The target is phosphoadenosine 5'-phosphosulfate reductase from Actinomycetota.

Target sequence: MADAVLPALVADQLPDVDVLFLETGYHFPETHDTRREVAENLRVNIVDVLPEQTIAQQEVARGKDLFARNPAQYCQLRKMDPLKKALSGYEVWFTGVRRDEAPTRTNTPLVTWDEAHGLVKVNPMAAWSLDALVSYTEEHIIPVNPLMSRGFLSIGCVPCTRPVAVGEDPRAGHWAGFDKTECGIHI

Starting minibinder sequence: QESFQEFVTLFIAYVIKRIKKIRKKKGRKFKKEDFIEIIKNVFKEFREEPDEFKKEIAEIFEENEF

Every structure and binding effect described here is a computational prediction, not a measurement.

What do I19Y and F66Y together do to binding? They are predicted to weaken it. Ile19, in the binder's first helix, rests against the target's Glu91 and Ile187, while its terminal Phe66 meets target Gln13 and Leu14. The mutant cannot be placed reliably on the target, and neither tyrosine can be singled out. The starting design remains the parent sequence, which changes only when a mutant improves on it.

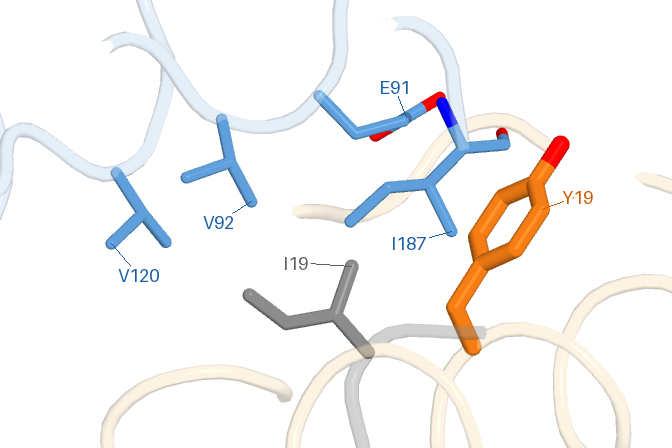
I19Y near target Glu91, Val92, Val120 and Ile187, with the old side chain gray, the new one orange and target residues blue. The close-ups each come from a single predicted structure, whose polar contacts are dashed; only those that persist from model to model count as bonds in the text.

Say we engineer K20S and K31M into the binder: gain, loss, or no real change? No real change is predicted, so neither is kept. Shortening Lys20 in the first helix removes most of its contact with target Ile187, which binder Ile16 picks up. Loop position 31 only grazes target Trp113 with either side chain.

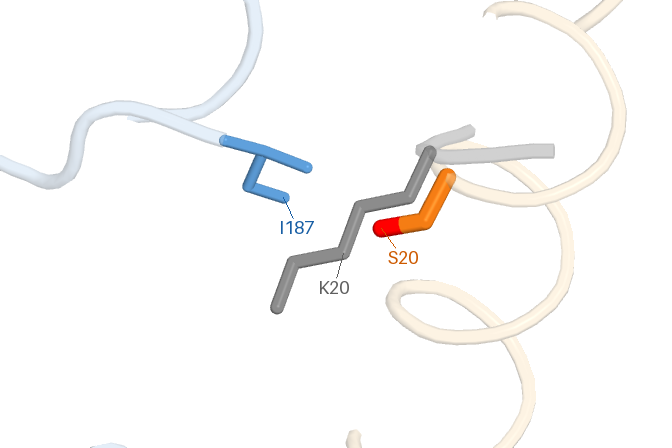
K20S beside target Ile187.

Do A13F and E65A make this a better binder? Yes, according to the prediction. Ala13 in the first helix has no lasting contact, whereas phenylalanine reaches a largely hydrophobic target patch of Val10, Gln13, Leu14 and Phe94. Ala65 in the binder's tail merely brushes target Pro109 and Val111. Covering that patch plausibly helps, but the binder also shifts and the replacements arrive together. Both enter the parent sequence.

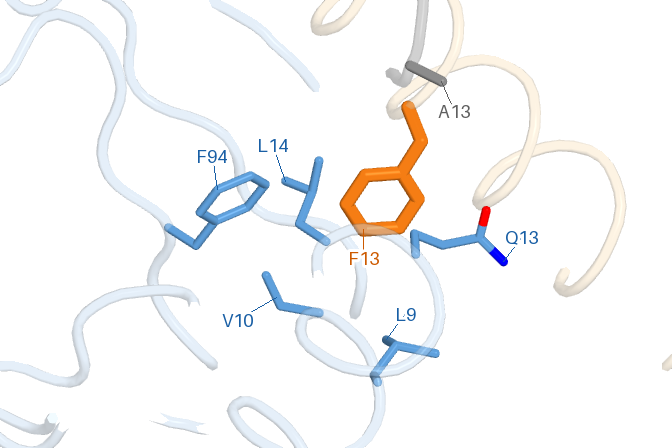
A13F among target Val10, Gln13, Leu14 and Phe94.

Would F13Y and K31L hurt how this binder sticks? Yes, they are predicted to hurt, leaving no dependable bound arrangement. Binder Lys31 hardly engages target Trp113, while Phe13 lies on the hydrophobic patch. Burying tyrosine's hydroxyl there could be costly, though the pair does not isolate that effect.

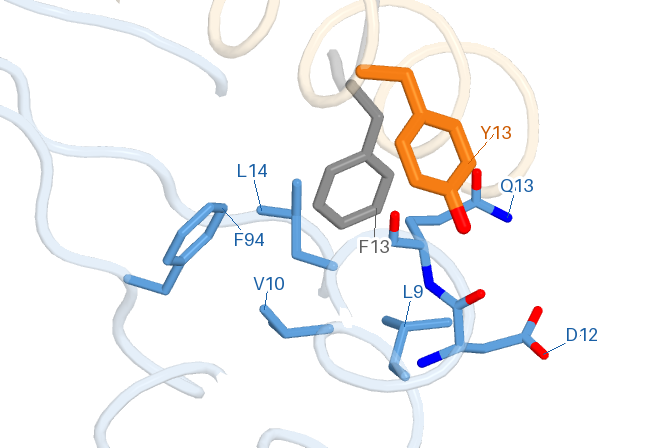
F13Y laid onto the parent sequence's pose, near target Val10, Gln13, Leu14 and Phe94.

What consequence do Q5G and N64Y have for binding? Essentially none is predicted. Glycine gives up the first helix's contact between Gln5 and target Trp128. In the third helix, Tyr64 leans on target Arg99 and Leu110 but loses the hydrogen bonds Asn64 makes with them. The contacts do not explain why these losses are tolerated.

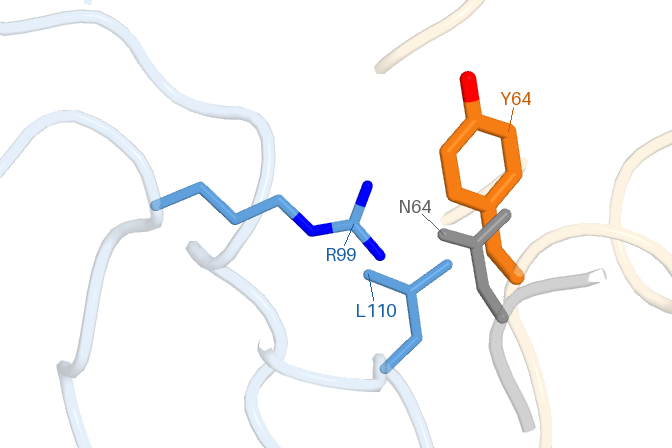
N64Y beside target Arg99 and Leu110.

Suppose we introduce V15I and E49L: does binding gain, lose or hold steady? It is predicted to gain, and both join the parent sequence. Neither position 15, in the first helix, nor position 49, in a loop, touches the target consistently before or after. The effect may be indirect: the binder repositions, bringing its Phe11 and Phe53 against target Leu110 and letting its Gln5 hydrogen-bond to target Trp128.

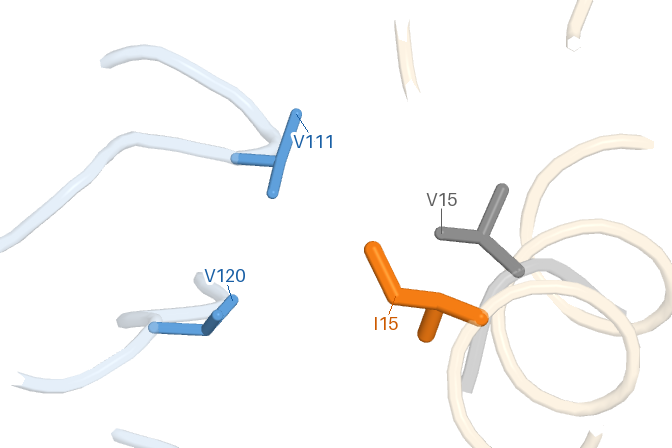
V15I with target Val111 and Val120.

Do T9V and F13Y improve the binder? No, they are predicted to make it worse. Val9 in the first helix keeps threonine's contact with target Gln13, but Tyr13 loses phenylalanine's contact with that same residue. Tyrosine at 13 again accompanies a loss, although removing the Thr9 hydroxyl could also matter.

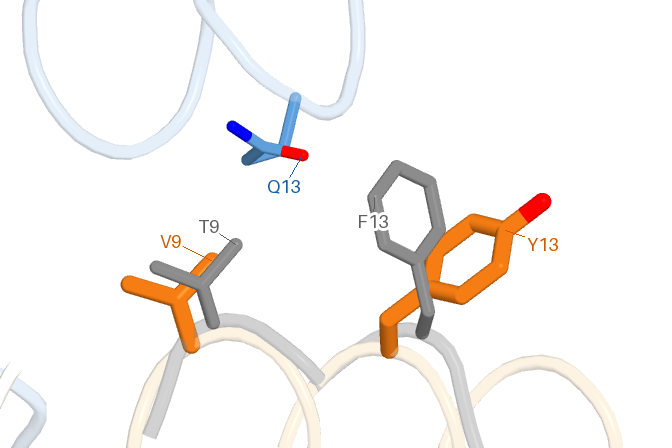
T9V and F13Y beside target Gln13.

Would I12L harm the binder's grip? Yes, it is expected to. Ile12 in the first helix sits against target Phe94, whereas leucine meets target Val111, Val122 and Pro124 instead. Farther along the helix, binder Phe4 leaves target Ala127 and binder Gln5 loses its hydrogen bond. These side chains are equal in size, so isoleucine's branching close to the backbone probably fits better.

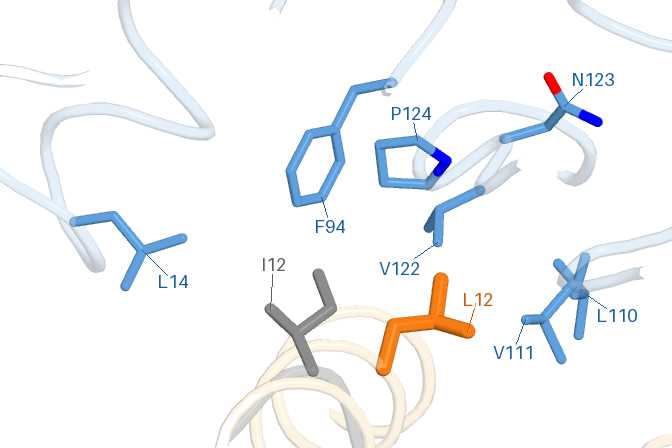
I12L among target Phe94, Val111, Val122 and Pro124.

How do F11W and E52D affect binding? Predicted binding becomes weaker. Phe11 in the first helix covers target Leu110 and Val111, but the bulkier tryptophan only skims Val111. In the third helix, the shorter Asp52 loses Glu52's salt bridge to target Arg99. The binder shifts too, and either replacement could be responsible.

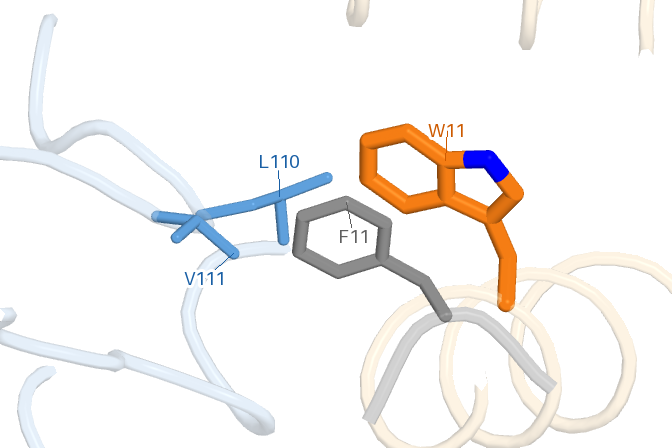
F11W beside target Leu110 and Val111.

Say we build in T9N and I19K: gain, loss, or no real change? A large predicted loss, with no trustworthy placement on the target. In the parent sequence, Thr9 touches target Gln13 and Ile19 touches target Glu91. Lysine might look like a natural partner for that glutamate, but it removes a branched hydrophobic side chain, and asparagine tends to suit helices poorly. Either could contribute.

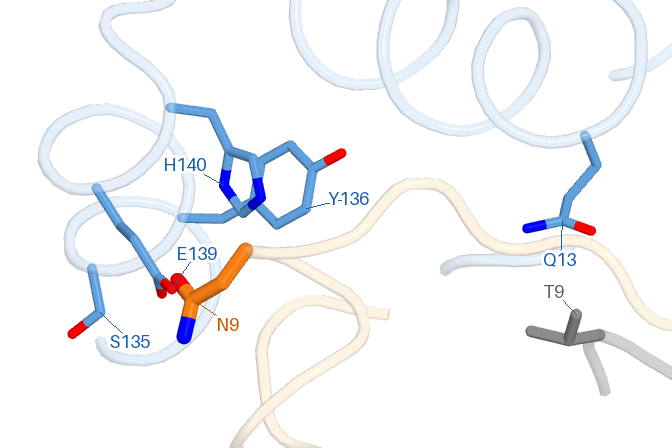
T9N laid onto the parent sequence's pose, near target Gln13, Tyr136 and Glu139.

Does F13L make this a better binder? Yes, the prediction says it does, and Leu13 enters the parent sequence. By now binder Phe13 rests only on target Gln13, and leucine just brushes Gln13 and neighboring Leu14. Added contact cannot explain the gain; perhaps a smaller, nonaromatic side chain is easier to accommodate.

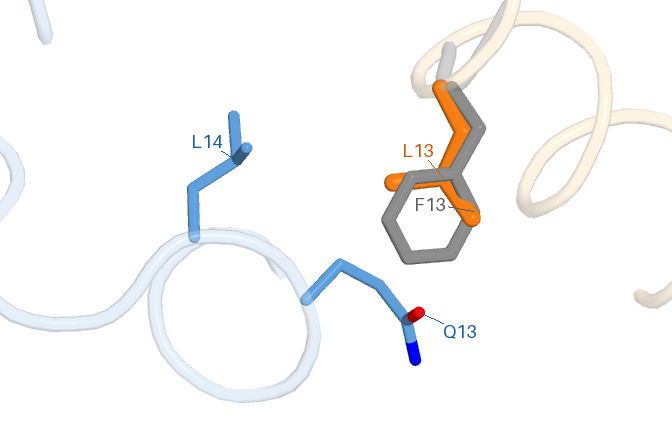
F13L beside target Gln13 and Leu14.

Would Q5I hurt binding? Yes, it is predicted to. Isoleucine sits more fully against target Trp128 than Gln5, which only grazes it in this parent sequence. But the binder shifts, its Phe53 leaving target Leu110 and Val111 and its Glu56 leaving target Pro109. The local gain seems to come at the third helix's expense.

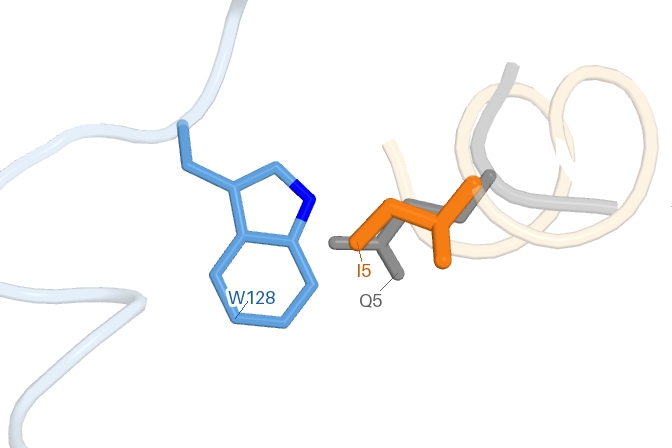
Q5I beside target Trp128.

What does F7H mean for binding? Little or no predicted change, so Phe7 stays. This first-helix residue only skims target Leu110, and histidine makes no persistent contact. Contacts elsewhere come and go, suggesting a tolerant position at the edge of the interface.

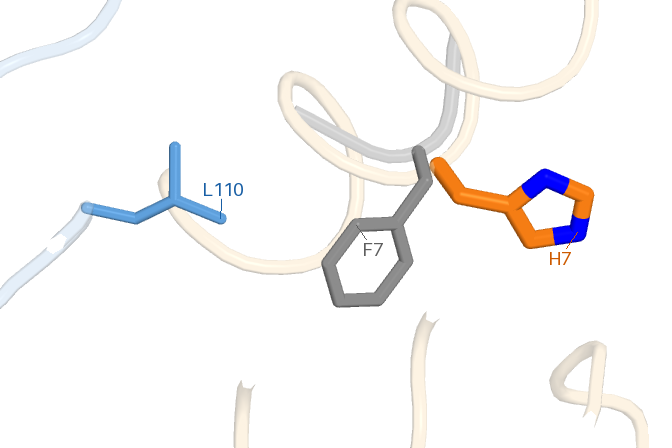
F7H near target Leu110.

Suppose we combine L13F with N64Y: gain, loss, or neither? A predicted loss. Binder Phe13 presses on target Gln13 and Leu14, while Tyr64, replacing a now disengaged asparagine, hydrogen-bonds to target Thr112 and the Trp113 backbone. Yet binder Phe4, Val8 and Phe11 lose target Ala127, Pro124 and Leu110, respectively. That loosening of the first helix may outweigh the new contacts.

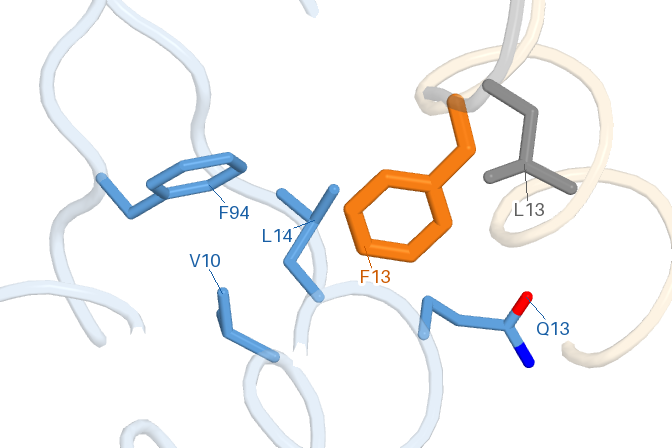
L13F among target Val10, Gln13, Leu14 and Phe94.

Is the binder better with T9Q and I16V? Yes, it is predicted to be, and both enter the parent sequence. Gln9 reaches farther than threonine and adds a hydrogen bond to target Gln13. In the same helix, Val16 keeps isoleucine's contact with target Leu14 but gives up Val92, while binder Ile12 gains target Leu14 and Pro124. The helix may be better seated, though the credit cannot be divided.

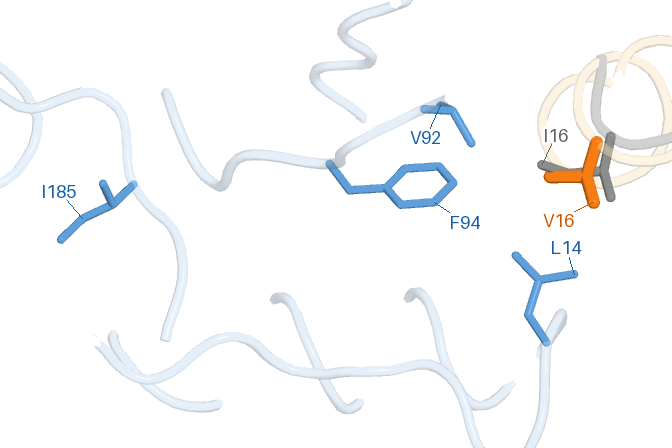
I16V among target Leu14, Val92 and Phe94.

Would K32R and F61V hurt how the binder sticks? No, no real effect is predicted, and neither is kept. In the second helix, arginine preserves lysine's positive charge, its salt bridge to target Glu115 and its contact with target Trp113. Position 61 in the third helix has no regular target contact either way.

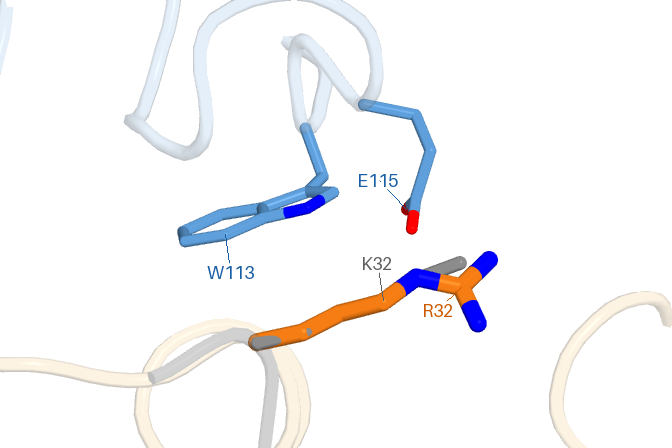
K32R beside target Trp113 and Glu115.

What consequence does V42A have for binding? It is predicted to become weaker. Neither residue at this second-helix position engages the target, yet binder Phe11 loses target Leu110. Valine may support the internal packing that holds the binding face in place.

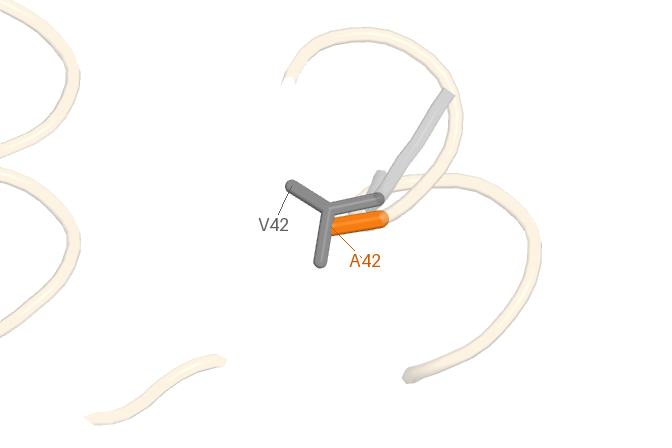
V42A, with no target residue close enough to be drawn.

The best design carries T9Q, A13L, V15I, I16V, E49L and E65A. It is predicted to be far better than the start, with a confidently modelled interface.

Final sequence: QESFQEFVQLFILYIVKRIKKIRKKKGRKFKKEDFIEIIKNVFKEFRELPDEFKKEIAEIFEENAF

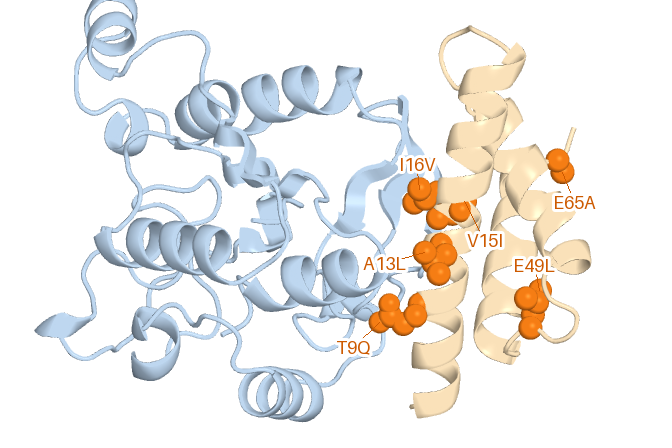
The final complex, with the target pale blue, the binder pale orange and side chains that differ from the start as orange spheres.

The predictions favor a first helix with a closely fitted hydrophobic face. Binder Val8 and Phe11 cover target Leu110, binder Ile12 meets target Leu14, Phe94 and Pro124, and binder Ile19 meets target Glu91, Val92 and Val120. Single replacements support isoleucine over leucine at 12 and leucine over phenylalanine at 13, while valine at 16 does well alongside Gln9. Beyond that helix, the binder's aromatic Phe30, Phe35 and Phe53 together cover the target from Leu110 to Trp113, although no mutant tests them.

Around this core, the favored design uses long polar side chains. Binder Gln5 and Gln9 hydrogen-bond to target Trp128 and Gln13, respectively. Binder Arg23, Lys32 and Glu56 form salt bridges with target Glu91, Glu115 and Arg99, and arginine also appears acceptable at 32.

The predictions argue against isoleucine at binder position 5 and against trimming Val42 to alanine. Less certainly, because they appear only in paired replacements, they discourage tryptophan at 11, tyrosine at 13, tyrosine or lysine at 19, valine or asparagine at 9, and aspartate at 52. Overall, they favor side chains that keep the whole binding face seated over those that add contact at one spot.